The target was the bacterial UPF0102 protein Sulba_0188, and the binder was a nanobody, numbered here sequentially along its chain.

Target sequence: MSVKIGKEAEERACAYLEDEGYAILERNFYSKFGEIDVIALKESTLHFCEVKYSKRYDPIVRITPAKMQKIIKTIHYYLLTHKTRYDYQMDAILITNEKIEIIKNISY

Starting nanobody: EVQLVESGGGLVQAGESLRLSCAASGSTSDIFLSGWYRQPPGKQREGVAAIFEGDDTIYAESVKGRFAISKANAKNTVYLQMNSLRPEDTAVYYCKVMSLFDQYWGQGTQVTVSS

Here is the predicted structure of the unmutated complex.
């Protein structure tokens, strides 16, 4: 995904999340293990979100096992370094030219 | 399936040490993350320490320098060495292990630190 398209997708994802009642806590959170596109809070649950852009509809969220491990490690880095006591889940935010969809609980 | 058995909790005085153990059995070959969490009285569960397959470790700020997480892969066991204990470390301590698609929790072991 190009840098321009990626920035636009992340902006659209955050705006959508705010409209749905999420509070955006972090964007592009980095650790030595990997990165998280968006960290948001709703109803005392942390949502660690991966933003996926596709020109055409593709209902399957494709995250390789290696990338999934990096994301999970980065989530735990955040949880341990930020003294958070919230429950958490990992979500994908699928963005196409026409719509945005949250795919909940894409890990475990 | 993975089963976890925690041990090593108890009552100690401030400044003393305890070592928690978490023995895993069952289908353990896919575990890539092991950790310890705790639930203080009347509070929500919080993370304490984690160790990854490559032996990288992370710690909550409140326990850095006092606690050490380690593992013995041949025994499928994860340890938490807790030194210089304080009353605020009082909690039920839970072991957690993760594979890519599953997570497993122990039943918890009580640690009580008196002043």
């Amino acid at each position: 995904m190009s840098v321009k398209i990626g920035k636009e997708a992340e902006e659209r994802a955050c705006a959508y999340l705010e409209d749905e009642g999420y509070a955006i806590l972090e964007r592009n959170f980095y650790s030595k293990f990997g990165e998280i596109d968006v960290i948001a809070l709703k109803e005392s649950t942390l949502h660690f979100c991966e933003v996926k852009y596709s020109k055409r509809y593709d209902p399957i969220v494709r995250i390789t096992p290696a990338k999934m491990q990096k994301i999970i490690k980065t989530i735990h880095y955040y949880l341990l370094t930020h003294k958070t006591r919230y429950d958490y889940q990992m979500d994908a935010i699928l963005i196409t030219n026409e719509k945005i969809e949250i795919i909940k609980n894409i890990s475990y | 399936e993975v089963q976890l058995v925690e041990s090593g909790g108890g009552l100690v005085q401030a400044g003393e040490s305890l070592r928690l153990s978490c023995a895993a059995s069952g289908s353990t070959s896919d575990i890539f993350l092991s950790g310890w969490y705790r639930q203080p009285p009347g509070k929500q569960r919080e993370g304490v320490a984690a160790i990854f397959e490559g032996d990288d470790t992370i710690y909550a700020e409140s326990v850095k320098g006092r606690f050490a997480i380690s593992k013995a892969n041949a025994k499928n066991t994860v340890y938490l060495q807790m030194n210089s204990l304080r009353p605020e470390d009082t909690a039920v301590y839970y072991c957690k292990v993760m594979s890519l698609f599953d997570q497993y929790w122990g039943q918890g072991t009580q640690v009580t630190v008196s002043s």

All structures and binding outcomes described here were computed rather than measured.

The first design combined F32N and I58V. In CDR1, the binder's Phe32 had rested against the target's helical Gln69, Ile72 and Lys73, while Ile58 in CDR2 met target Phe33, His76, Tyr77 and Leu80. Predicted affinity fell far below that of the template, the best design so far and at this point the starting nanobody. No reliable pose emerged. A small amide may have covered the helix poorly, although the two swaps were not separated.

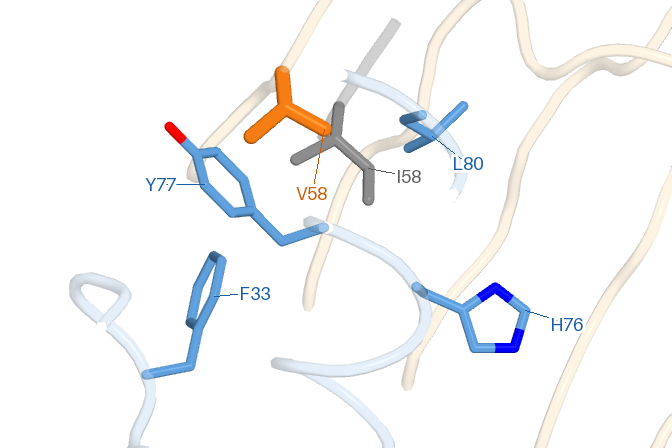
I58V is shown beside target Phe33, His76, Tyr77 and Leu80, with the old side chain gray, the new one orange and target residues blue. The close-ups each come from a single predicted structure, whose polar contacts are dashed; the text goes by what most predictions agree on, which may be fewer bonds.

L33K and L100F replaced the binder leucine lying against target His76 and the CDR3 leucine touching target Pro65, Met68 and Gln69. With these swaps, predicted engagement was severely impaired. The nanobody could not be placed confidently, perhaps because of the added charge, the bulkier ring or both.

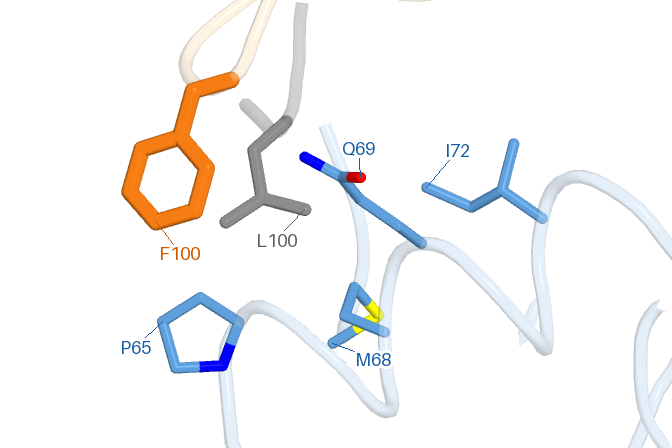
L100F, laid onto the template's pose, is shown with target Pro65, Met68, Gln69 and Ile72.

The next design paired L33I, again opposite target His76, with F52W, where the CDR2 phenylalanine had contacted target Phe33 and Lys73. The pair was predicted to be highly detrimental, and its pose was uncertain. Both swaps preserved hydrophobic character, suggesting that shape mattered at one or both sites.

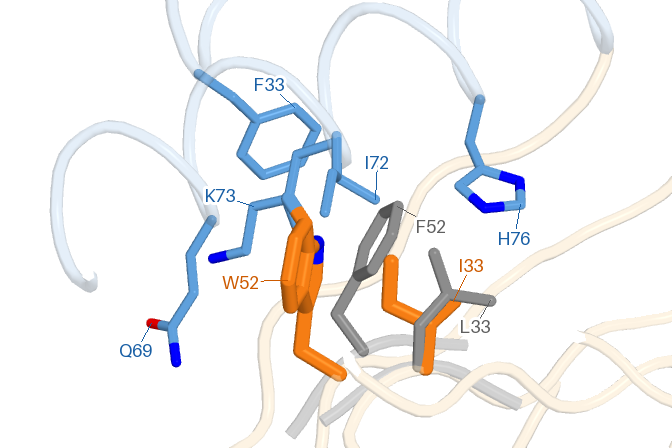
F52W and L33I are shown with target Phe33, Lys73 and His76.

L33Y and F52E altered the same two contacts. This binder was expected to bind much more weakly than the template and had no dependable pose. Glutamate might have paired with target Lys73, but it gave up the ring that met target Phe33, while tyrosine may have crowded target His76.

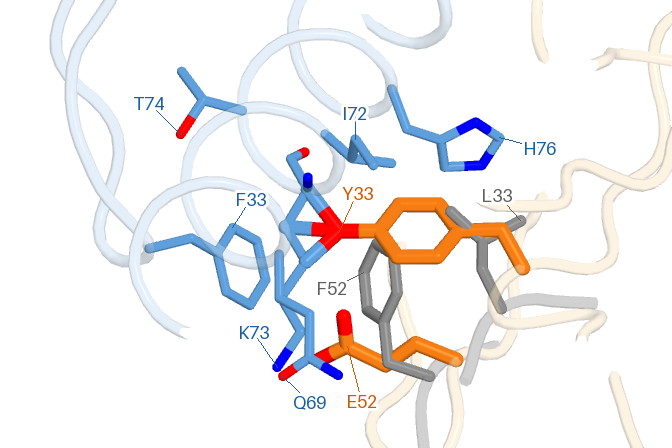
F52E and L33Y are shown with target Phe33, Lys73 and His76.

D56E lengthened a CDR2 aspartate that formed a salt bridge with target Lys32 and touched target Phe33. Alongside it, L100V shortened the residue facing target Pro65, Met68 and Gln69. Predicted affinity improved, and this design became the template. Glu56 kept only the Phe33 contact, and Val100 kept Met68 and Gln69. Binder Gln44 left target Arg85, but binder Glu53 gained a salt bridge to target Lys73, so a small repositioning may have repaid the losses.

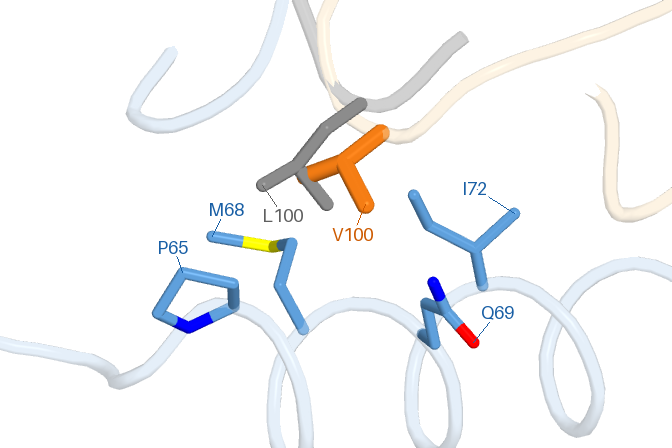
L100V is shown with target Pro65, Met68, Gln69 and Ile72.

E53D then shortened that partner of Lys73, while I58V trimmed the side chain against target Phe33, Tyr77 and Leu80. Modelled engagement was enhanced, and both swaps were carried forward. Each new residue retained those contacts, and binder Gln44 returned to target Arg85. The shorter side chains may have allowed a closer fit. Since valine was tolerated here, F32N became the likelier cause of the first design's decline.

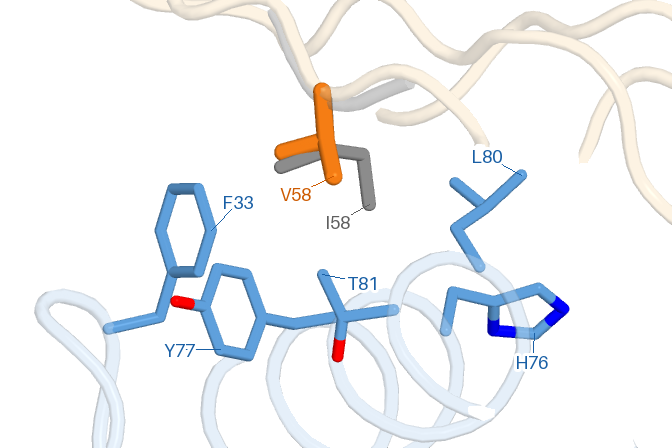
I58V is shown with target Phe33, His76, Tyr77, Leu80 and Thr81.

D53S removed the acid paired with target Lys73, and E56D restored aspartate beside target Phe33. Together they were predicted to be detrimental relative to the template. Ser53 only grazed Lys73. Asp56 recovered its salt bridge to target Lys32, and binder Met98 reached target Tyr108, but these gains apparently could not replace the ion pair with Lys73.

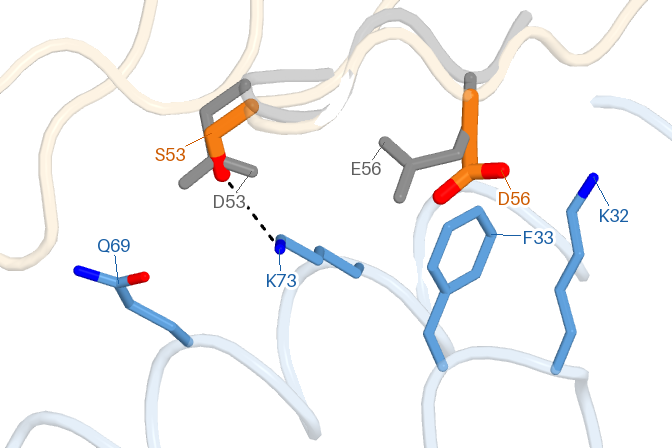
E56D and D53S are shown with target Lys32, Phe33, Gln69 and Lys73.

F32I and D53A changed the ring lying on target Gln69, Ile72 and Lys73 and the acid bridging to that same lysine. This binder was predicted to bind far more weakly, and no convincing pose was found. Plausibly, Lys73 had lost both a broad packing surface and its countercharge.

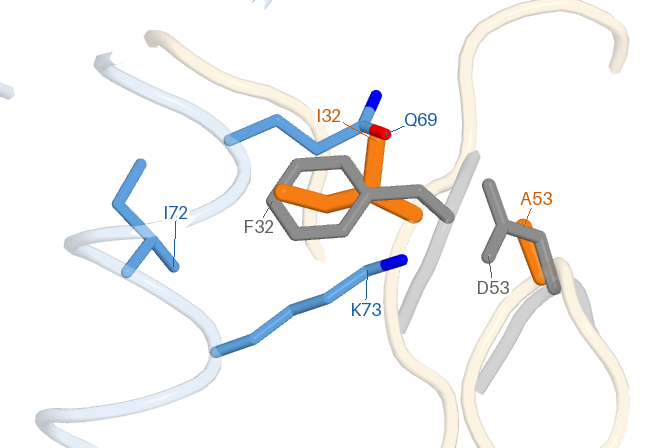
F32I and D53A are shown with target Gln69, Ile72 and Lys73.

Another design combined L33M, opposite target His76, with F101I, at a CDR3 residue that only brushed target Tyr108. Predicted affinity diminished. Met33 still lay against His76 and Ile101 still skimmed Tyr108, so the contacts did not explain the decline.

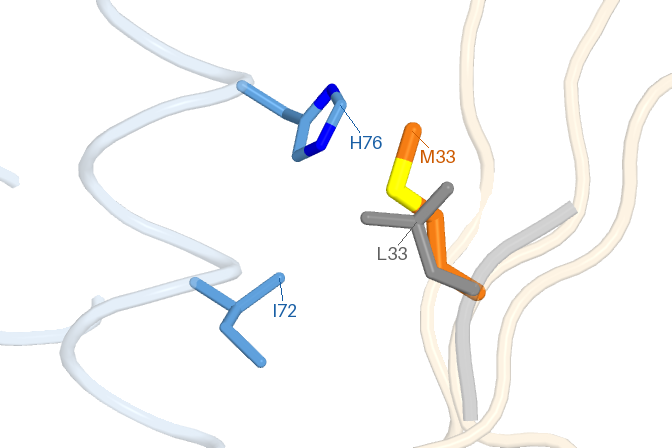
L33M is shown with target Ile72 and His76.

D30G removed a CDR1 side chain with no lasting target contact, and V100I enlarged the residue against target Met68 and Gln69. Predicted engagement was roughly preserved, and the template was kept. Gly30 made no stable contact either, whereas Ile100 additionally reached target Pro65 and Tyr108. Binder Thr57 gained a backbone hydrogen bond to target Lys32, but binder Tyr37 lost its hydrogen bond to target His76. These changes may have cancelled out.

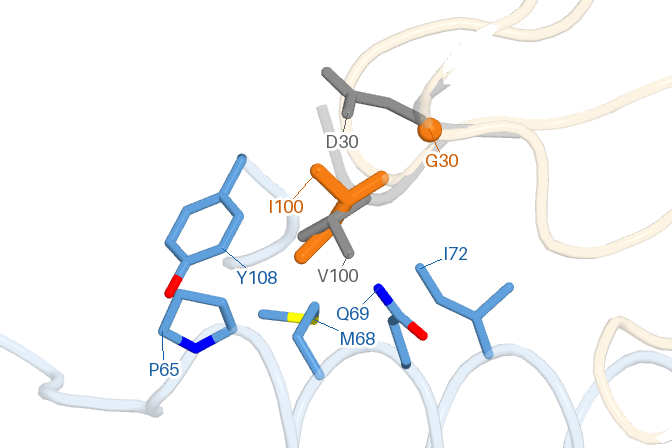
V100I and D30G are shown with target Pro65, Met68, Gln69, Ile72 and Tyr108.

L33S replaced the leucine on target His76, while Y59Q replaced a CDR2 tyrosine in marginal contact with target Leu80. The combination was predicted to be strongly detrimental and left the pose unresolved. Serine probably offered His76 too little surface, though Tyr59 might also have supported the nanobody's own structure.

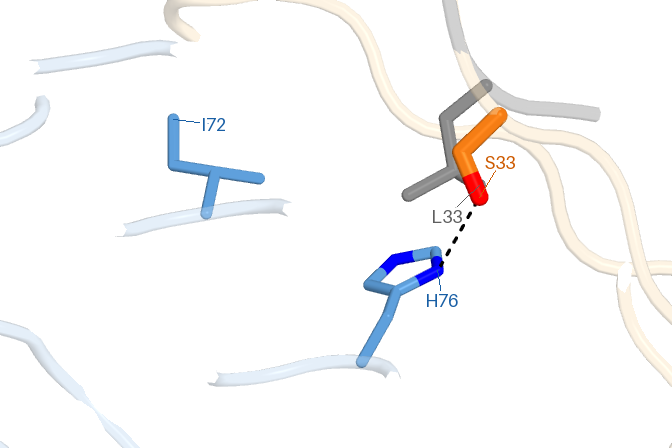
L33S is shown with target Ile72 and His76.

F52L and V58E changed the two binder residues flanking target Phe33, the first also touching target Lys73 and the second target Tyr77 and Leu80. Binding was expected to be much weaker, and no trustworthy pose was obtained. Losing a ring and introducing a charge could each have disrupted this largely hydrophobic cluster.

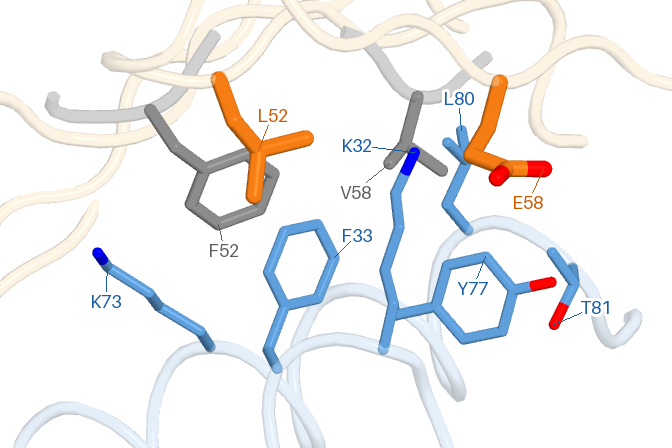
V58E and F52L are shown with target Phe33, Lys73, Tyr77 and Leu80.

F32H put an imidazole where phenylalanine had met target Gln69, Ile72 and Lys73, and Q103T shortened a CDR3 residue at the edge of target Tyr88. Predicted affinity dropped steeply, with no well-defined pose. Given the marginal contact of Gln103, the smaller, more polar ring was the likelier cause.

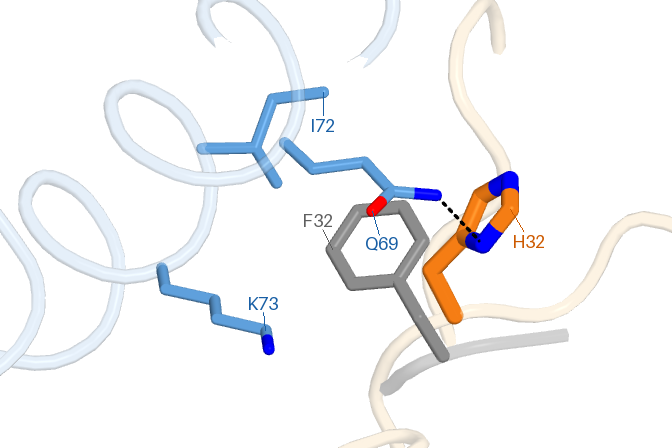
F32H is shown with target Gln69, Ile72 and Lys73.

D53S again removed the acid facing target Lys73, this time with F101M at the fringe of target Tyr108. Modelled engagement was impaired. Both new residues made only glancing contact with those partners. Two different pairings containing Ser53 had now declined, pointing to the lost salt bridge as a shared cause.

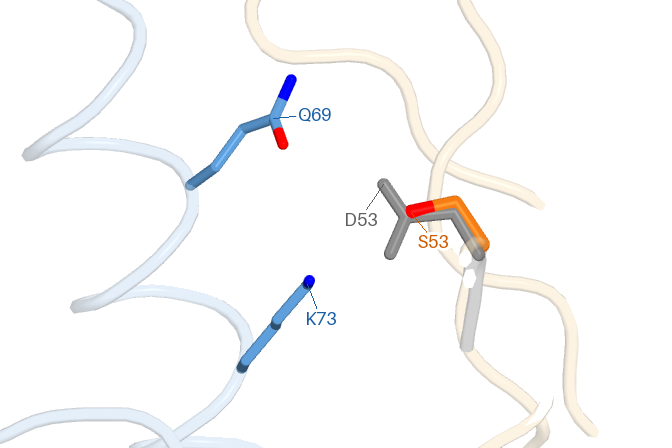
D53S is shown with target Gln69 and Lys73.

D30G, at the CDR1 position without a persistent contact, was next paired with K96L, which replaced a CDR3 lysine then hydrogen-bonded to target His76. The pair was predicted to be beneficial and entered the template. Gly30 remained uninvolved, Leu96 hardly reached His76, and binder Glu46 lost a salt bridge to target Arg85, so the contacts did not account for the gain. Removing a positive charge may have eased the cost of burial, but K96L was never tested alone.

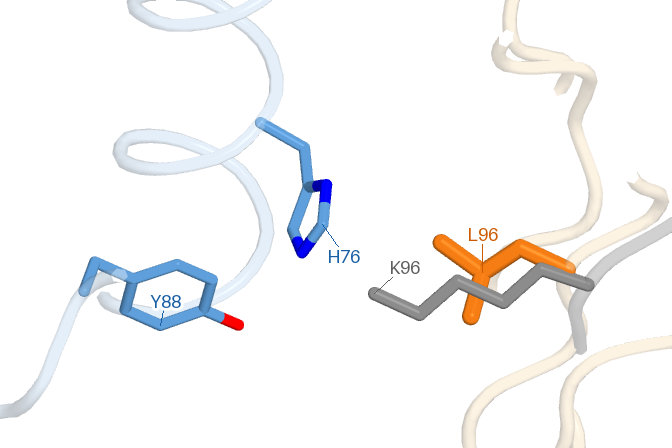
K96L is shown with target His76 and Tyr88.

F32I and L33N replaced the adjacent CDR1 residues that covered target Gln69, Ile72, Lys73 and His76. This binder was predicted to bind far more weakly than the template, and its placement was unreliable. Losing the ring and making its neighbor polar probably eroded packing along the helix.

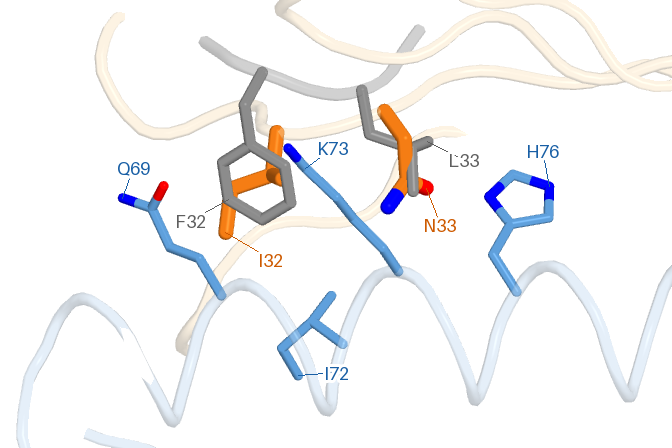
F32I and L33N are shown with target Gln69, Ile72, Lys73 and His76.

The best design overall therefore carried D30G, E53D, D56E, I58V, K96L and L100V. It was predicted to bind far better than the starting nanobody, with moderate confidence in the modelled interface.

Final nanobody: EVQLVESGGGLVQAGESLRLSCAASGSTSGIFLSGWYRQPPGKQREGVAAIFDGDETVYAESVKGRFAISKANAKNTVYLQMNSLRPEDTAVYYCLVMSVFDQYWGQGTQVTVSS

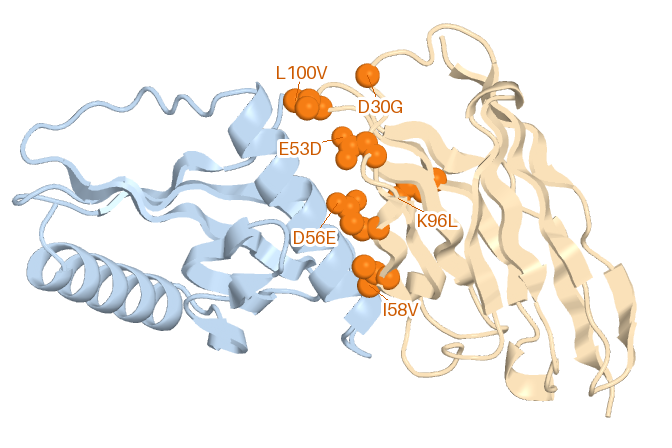
The final complex is shown with the target pale blue, the binder pale orange and side chains differing from the start as orange spheres.

The predictions favored hydrophobic coverage of the target's helix and its loop residue Phe33. On the binder, this meant Phe32 against target Gln69, Ile72 and Lys73, Leu33 against target His76, and Phe52 against target Phe33 and Lys73. Every design altering one of these three declined, even with conservative replacements, although each also carried a second swap. Binder Tyr37 and Met98 completed the packing around His76.

The models also favored an acid at binder position 53, where the final aspartate bridged to target Lys73 and hydrogen-bonded to target Gln69. Compact aliphatic residues suited position 58, where valine met target Phe33, Tyr77 and Leu80, and position 100, where valine or isoleucine met target Met68 and Gln69. Leucine at position 96 was favored in combination with Gly30, and the salt bridge to target Lys32 appeared dispensable. The changes to avoid, on these paired predictions, were replacing Phe32, Leu33 or Phe52, neutralizing position 53, and possibly placing a charge at 58, a ring at 100 or a nonaromatic residue at 101.